The target was the flagellar assembly protein FliH from Rhodocyclales.

Target sequence: MAVIRKEQLADVQRWQIGNFSAASAGPRPTPTEASPEAPAAEPSGPPEEVSEPVITLPTQEEIEGIYNQAQQEGYAAGLEIGRREGEEAAQSEAAAARQEALAGIATLTAAWREALAALDQTVAEQTLDVALEVAAQVIGSTVKVQRDRILPIVREALQALPLHHGHISAHVHPDDLATLQEGVGQLGTTDPIKCVADPNLAPGSCILRAGHSEIDASLDTRWRRVLENMGIDAEQWLLR

Starting minibinder sequence: SYLALIAIVIKLAQLLPFGPDDPELLEEAEEILKGNDFPPKVKKALEKGLEAVKKRREERKKKKKS

Structure prediction before any mutation:
Amino acid sequence: MAVIRKEQLADVQRWQIGNFSAASAGPRPTPTEASPEAPAAEPSGPPEEVSEPVITLPTQEEIEGIYNQAQQEGYAAGLEIGRREGEEAAQSEAAAARQEALAGIATLTAAWREALAALDQTVAEQTLDVALEVAAQVIGSTVKVQRDRILPIVREALQALPLHHGHISAHVHPDDLATLQEGVGQLGTTDPIKCVADPNLAPGSCILRAGHSEIDASLDTRWRRVLENMGIDAEQWLLR
Amino acid sequence: SYLALIAIVIKLAQLLPFGPDDPELLEEAEEILKGNDFPPKVKKALEKGLEAVKKRREERKKKKKS
Repeated sequence: MAVIRKEQLADVQRWQIGNFSAASAGPRPTPTEASPEAPAAEPSGPPEEVSEPVITLPTQEEIEGIYNQAQQEGYAAGLEIGRREGEEAAQSEAAAARQEALAGIATLTAAWREALAALDQTVAEQTLDVALEVAAQVIGSTVKVQRDRILPIVREALQALPLHHGHISAHVHPDDLATLQEGVGQLGTTDPIKCVADPNLAPGSCILRAGHSEIDASLDTRWRRVLENMGIDAEQWLLR
Repeated sequence: SYLALIAIVIKLAQLLPFGPDDPELLEEAEEILKGNDFPPKVKKALEKGLEAVKKRREERKKKKKS
């Protein structure tokens, strides 16, 4: 099943040129090339008329054998070198292509991960906005239903007020006025508190004034503080 | 996890500011944050809100001792 690469003889021809082993396939006539010249081991100088023949000279047949084997060994070595170099080049090219493909996959995978993370963050931020909107509605509705909630709010606001001697005015919605007046003695302050109805305040809102000090515990300010405590730009959120 | 996000935001908003001192709500909010894997920017916002509630509780304790 080895498909002959002889159809790639153009490559072979270049190989012959670049490789001396001459890839002369088939028995080329190699008549003129090299007699092995080597080892005229030594023709005796002046022959001494010895009876022994000079047997150091190789026969014509021995010279041709040495030449044929050297040529065959050179051809085999050239084929092996060419095969090995071709295989190494192919392996190097395949390794480079594989590395490039792996790098491309890594780049695409990183881009996918980044895009998915950005989408997940966007969905979570939009869900947080919805959760904040729901919370604002729940707080507003709860305050309208539980009128006794104004007293804890006023108590906490009084604790935030700097120490002042004199009149404190607590401004609340008219619906909260009676509750505040009835509970004002339970607020734990020694200063007199004037309860003032302000219809511009939402129910459950309170503003304390004492001299130059003011504590704004209105629902709008409290909600703004919730956003700020969570690191959310209250101005930007409220303009939505 | 979206329901968990809505639940913890409502609990934090009820605890802030001038809200009641309700350690059960605070514990519930902490459990939701601990038990859910929120994306980083949302998690940071929730952590800030939770820390603000804890800071306010410590300030209330100091005032009650005085």

All structures and binding effects described here were predicted by computation and should not be taken as experimental findings.

The first trial was L16Q, in helix 1 of the binder, where Leu16 lay against the target's Asn229. The mutation made predicted binding much stronger and was carried forward. Gln16 hydrogen-bonded to the target's Arg222, so an amide probably suited these polar surroundings better than a leucine. Elsewhere, binder Tyr2 and Lys41 gained hydrogen bonds to target Asp120 and Gln121, while binder Arg56 lost its salt bridge to target Glu156. Some of the benefit may therefore have come from a wider resettling.

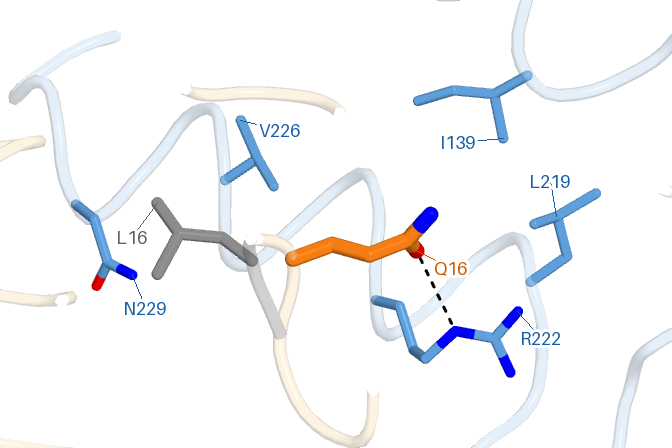
L16Q, with the old side chain in gray, the new one in orange and target residues, including Arg222, Val226 and Asn229, in blue. Each close-up shows one of several predicted models, with close polar atoms joined by dashes; the description keeps to bonds found in a majority of the models.

The second trial, A52E/R60N, changed binder helix 3, where Ala52 rested on the target's Asn229 and Arg60 formed a salt bridge with its Glu156. In the model, the pair disfavored binding relative to the best design so far and was dropped. Glu52 kept the Asn229 contact, but the shorter, neutral Asn60 hardly reached Glu156. The lost charge pair was a plausible cause, although neither mutation was tested separately.

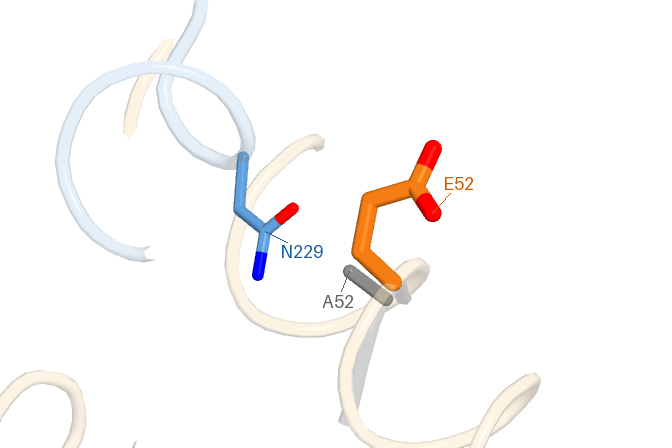
A52E beside the target's Asn229.

The third trial, I10V, shortened a helix 1 side chain that sat against the target's Ala135. The prediction was no real difference, and Ile10 stayed. Valine made the same contact, suggesting that either branched hydrophobic residue could cover this spot.

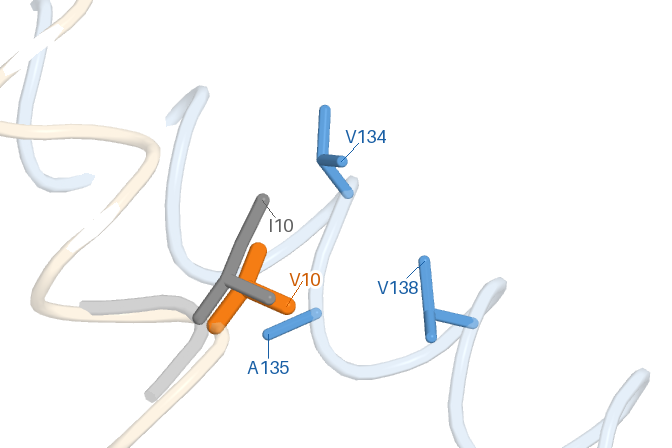
I10V with target Val134, Ala135 and Val138.

In the fourth trial, L5H replaced a helix 1 leucine touching the target's Ala124, Thr127 and Leu128. The variant was expected to bind about as tightly as the best design so far and was not kept. His5 retained only Thr127, and binder Tyr2 lost its hydrogen bond to target Asp120. Farther along the helix, binder Ile10, Leu12 and Gln14 picked up target Val138, Met230 and Ile139, respectively, which may have offset those losses.

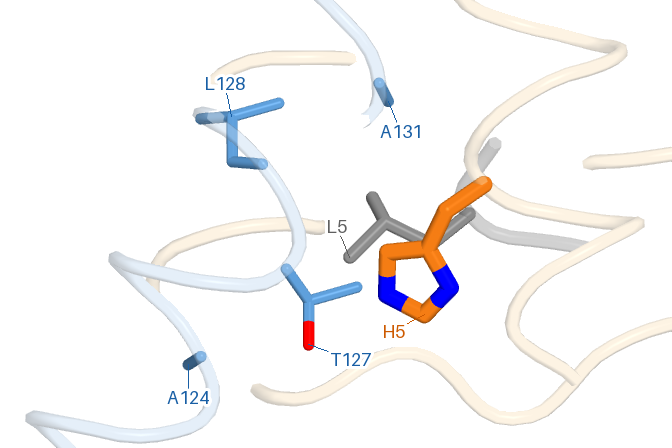
L5H with target Ala124, Thr127, Leu128 and Ala131.

The fifth trial was V9K, one turn along helix 1, where Val9 nestled against the target's Ala131 and Leu132. It was a large predicted loss for binding and was discarded. The variant could not be placed reliably on the target, so it had no new contacts to interpret. Most likely a long, charged side chain could not be accommodated on this nonpolar patch, where burying it would have meant giving up water without gaining a partner.

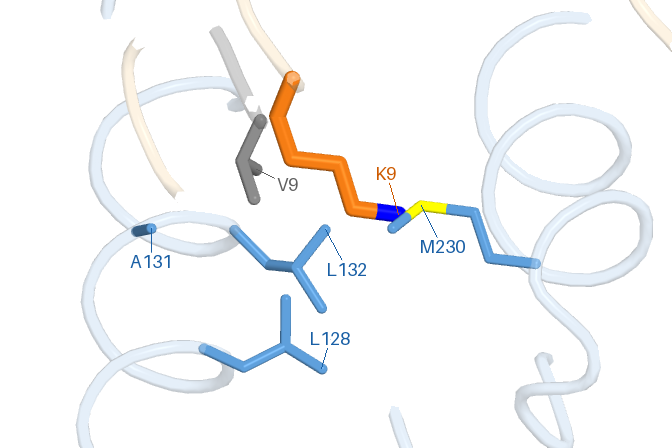
V9K laid onto the earlier design's pose, with target Leu128, Ala131, Leu132 and Met230.

The sixth trial, Y2H/K63R, altered both ends of the binder. Tyr2 had hydrogen-bonded to the target's Asp120 and touched Val123, Ala124 and Thr127, while Lys63 had hydrogen-bonded to the backbone of target Gln159. The pair yielded a binder predicted to grip more firmly, and both mutations joined L16Q in the best design so far. His2 touched only Thr127, and Arg63 lay against Gln159 without the earlier hydrogen bond. These sparser contacts did not explain the improvement, and the credit could not be assigned to either mutation.

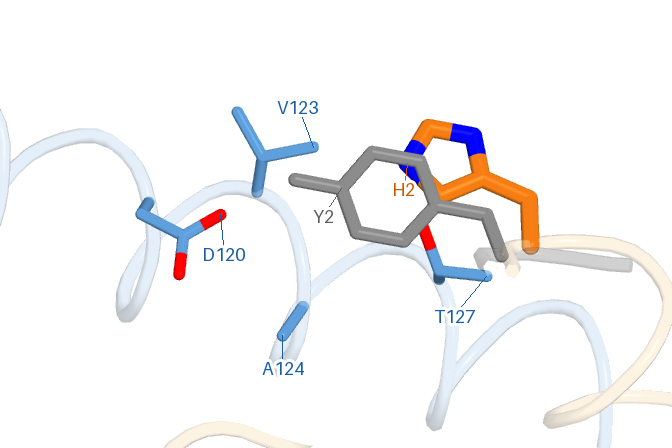
Y2H with target Asp120, Val123, Ala124 and Thr127.

The seventh trial was A45V/R56S, in helix 3. Ala45 touched the target's Met230, and Arg56 at this stage only grazed its Asn229. Together the mutations left predicted binding about the same, and neither was retained. Val45 reached target Leu128 as well as Met230, whereas Ser56 had no lasting contact. Binder Lys64 gained a salt bridge to target Glu156, and binder Arg63 came away from Gln159. Small gains and losses may have cancelled, or neither position mattered much in this pose.

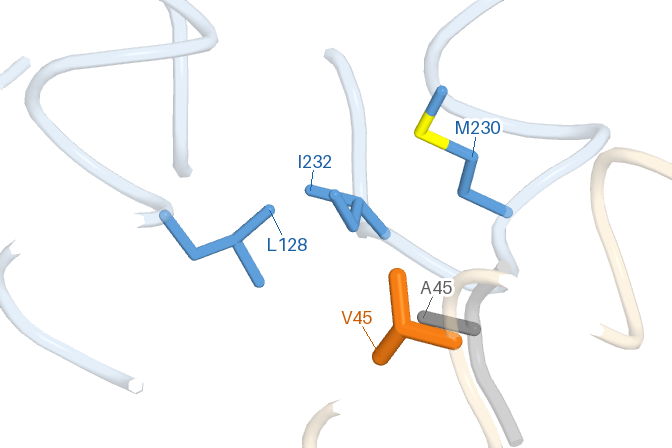
A45V with target Leu128, Met230 and Ile232.

The eighth trial, A45I, changed only the alanine beside the target's Met230. It had a neutral influence on modelled binding, so Ala45 remained. Ile45 touched target Leu128 and Met230, and binder Leu12 also met Met230. There seemed to be room for a larger hydrophobic group here, but little reward for supplying one.

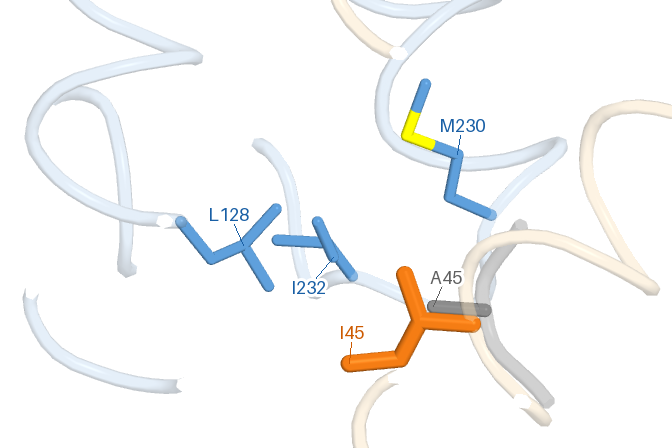
A45I with target Leu128, Met230 and Ile232.

The ninth trial, F18K/G19M, fell where helix 1 gave way to a loop. Phe18 lay among the target's Glu156, Ala157, Ile215, Ala217 and Arg222, and Gly19 just brushed its Ile153 and Glu156. The predicted outcome was far worse, and the pair was rejected. No trustworthy bound arrangement emerged. Lysine would have put a charge into a partly hydrophobic site next to an arginine, and methionine might have hindered a turn that relied on glycine's flexibility. Either or both could have been responsible.

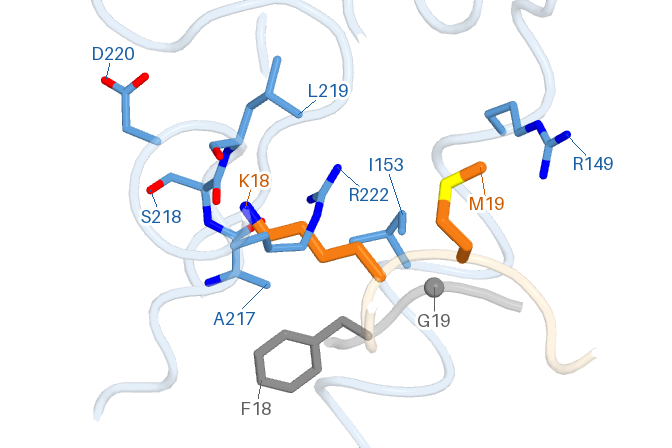
F18K/G19M laid onto the earlier design's pose, with target residues including Ile153, Ala217 and Arg222.

The tenth trial combined P20E/A45P. Pro20, in the loop, made only glancing contact with the target's Arg149, and Ala45 touched its Met230. This variant was expected to bind about as tightly as the best design so far and was set aside. Glu20 met target Pro152, Pro45 kept Met230, and binder Lys41 gained a contact with target Glu125. Proline often disrupts a helix, so its apparent acceptance added to the impression that position 45 was permissive.

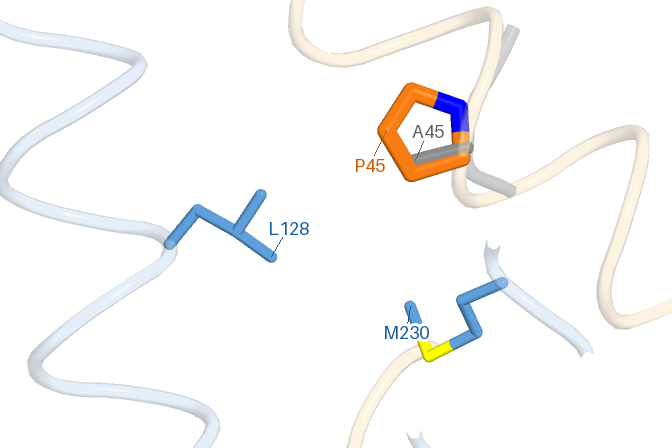
A45P with target Leu128 and Met230.

The eleventh trial, F18L, replaced the ring lodged among the target's Glu156, Ala157, Ile215, Ala217 and Arg222. It was a predicted loss for binding, and Phe18 stayed. Of those partners, Leu18 kept only Ala217. A new contact between binder Pro20 and target Pro152, and a hydrogen bond from binder Arg63 to target Gln159, did not compensate. Being hydrophobic was apparently not enough at this position.

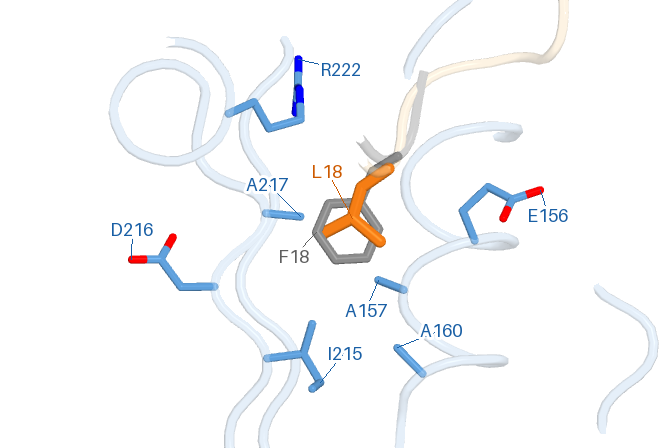
F18L with target residues including Glu156, Ala157, Ile215, Ala217 and Arg222.

The twelfth trial, F18M, put a flexible side chain in place of the same ring, between the target's Glu156, Ile215 and Arg222. It yielded a binder modelled to grip less firmly than the best design so far and was also dropped. Met18 preserved most of the contacts, losing target Ile215 and adding Ala160. Since both leucine and methionine fell short, the site probably favored the broad, rigid face of an aromatic ring, which can also interact well with a neighboring arginine.

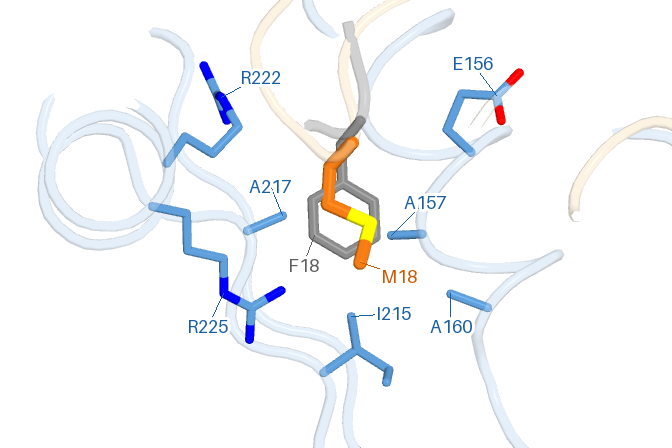
F18M with target residues including Glu156, Ala160, Ile215, Ala217 and Arg222.

The thirteenth trial was V42K, in helix 3, where Val42 sat against the target's Ala124 and Glu125. It made predicted binding much weaker and was not kept. Lys42 touched only Ala124 and formed no salt bridge with Glu125. Binder Pro39, in the preceding loop, also lost its contacts with target Asp120, Gln121 and Ala124. The longer side chain seemed to have pried this end of the interface apart, so a nearby acidic residue was no guarantee that lysine would fit.

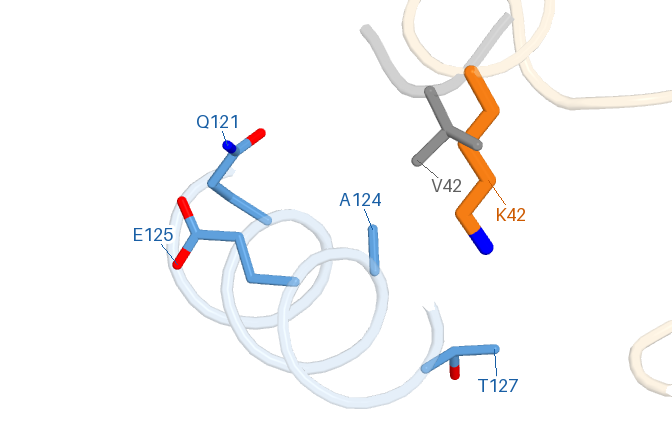
V42K with target Gln121, Ala124, Glu125 and Thr127.

The fourteenth trial revisited I10V, now with His2 and Arg63 in the binder and Ile10 still against the target's Ala135. Its influence on predicted binding was again neutral, and isoleucine was retained. Val10 held the Ala135 contact, reinforcing the idea that the extra methyl group contributed little.

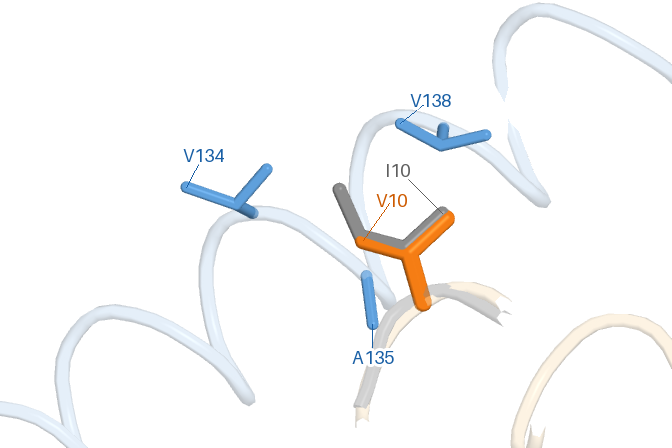
I10V with target Val134, Ala135 and Val138.

The fifteenth trial was P17I, near the end of helix 1, where Pro17 rested on the target's Arg225. The prediction was better binding, and the mutation entered the best design so far. Ile17 settled among target Ile139, Ile153, Arg222 and Val226 and made a backbone hydrogen bond to Arg222. Its neighbors shifted too: binder Ala13 moved from target Ile139 to Trp223, and the Gln16 side chain exchanged Arg222 for a contact with Val226 and a hydrogen bond to Asn229. Removing proline's constraint probably let the helix end reseat, with isoleucine filling a hydrophobic hollow that proline had not reached.

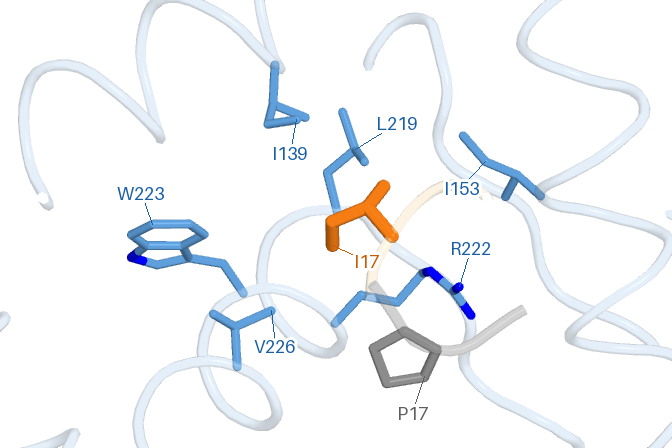
P17I with the old binder laid onto the new pose, showing target residues including Ile139, Ile153, Arg222 and Val226.

The sixteenth trial returned to A45I in this altered pose, where Ala45 only skimmed the target's Leu128 and Met230. The variant was expected to bind about as tightly as the best design so far, and Ala45 stayed. Ile45 lay against target Leu128, Met230 and Ile232, but once again more contact at this position brought no clear predicted benefit.

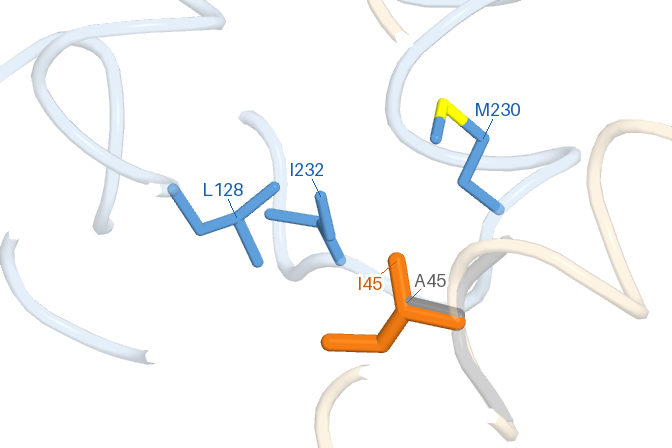
A45I with target Leu128, Met230 and Ile232.

The best design overall carried Y2H/L16Q/P17I/K63R. It was predicted to bind far better than the starting design, and its interface was modelled with confidence.

Final sequence: SHLALIAIVIKLAQLQIFGPDDPELLEEAEEILKGNDFPPKVKKALEKGLEAVKKRREERKKRKKS

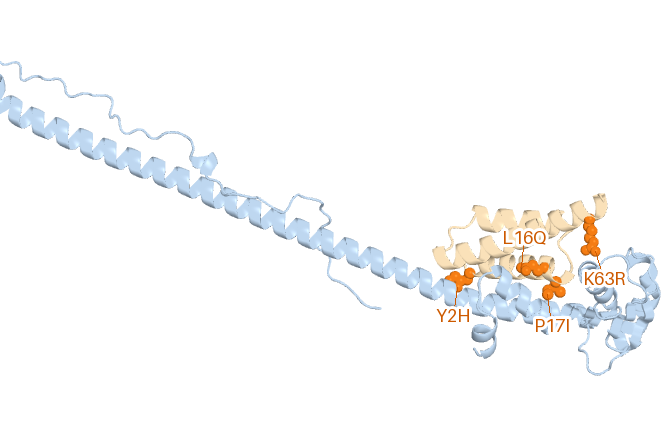
The whole final complex, with the target in pale blue, the binder in pale orange and the side chains that differ from the start as orange spheres.

The predictions favored a binder whose helix 1 laid nonpolar side chains along a largely helical face of FliH. Binder Val9, against target Ala131 and Leu132, and Val42 in helix 3, against target Ala124 and Glu125, appeared to need compact, uncharged side chains, since lysine at either was very costly. At the end of helix 1, the models preferred glutamine at 16, within hydrogen-bonding reach of target Arg222 or Asn229, and isoleucine at 17, against target Ile139, Ile153 and Val226. Phenylalanine at 18 outperformed leucine and methionine. Those comparisons preceded P17I, however, and in the final model the ring lay in a different site, among target Ile139, Thr142, Val143, Arg149, Pro152 and Ile153.

Around this core, the predictions supported keeping basic residues near the target's Glu156, which formed salt bridges with binder Arg56 and Arg60 in the final model. The evidence was better for Arg60, and even that came from a double mutation. His2, at target Thr127, and Arg63, at target Gln159, were favored only as a pair. Binder positions 5, 10 and 45 tolerated the substitutions tried without improving. What the predictions argued against was lysine in the close-fitting sites, loss of the aromatic ring at 18, and proline at 17 where isoleucine could reach into the target.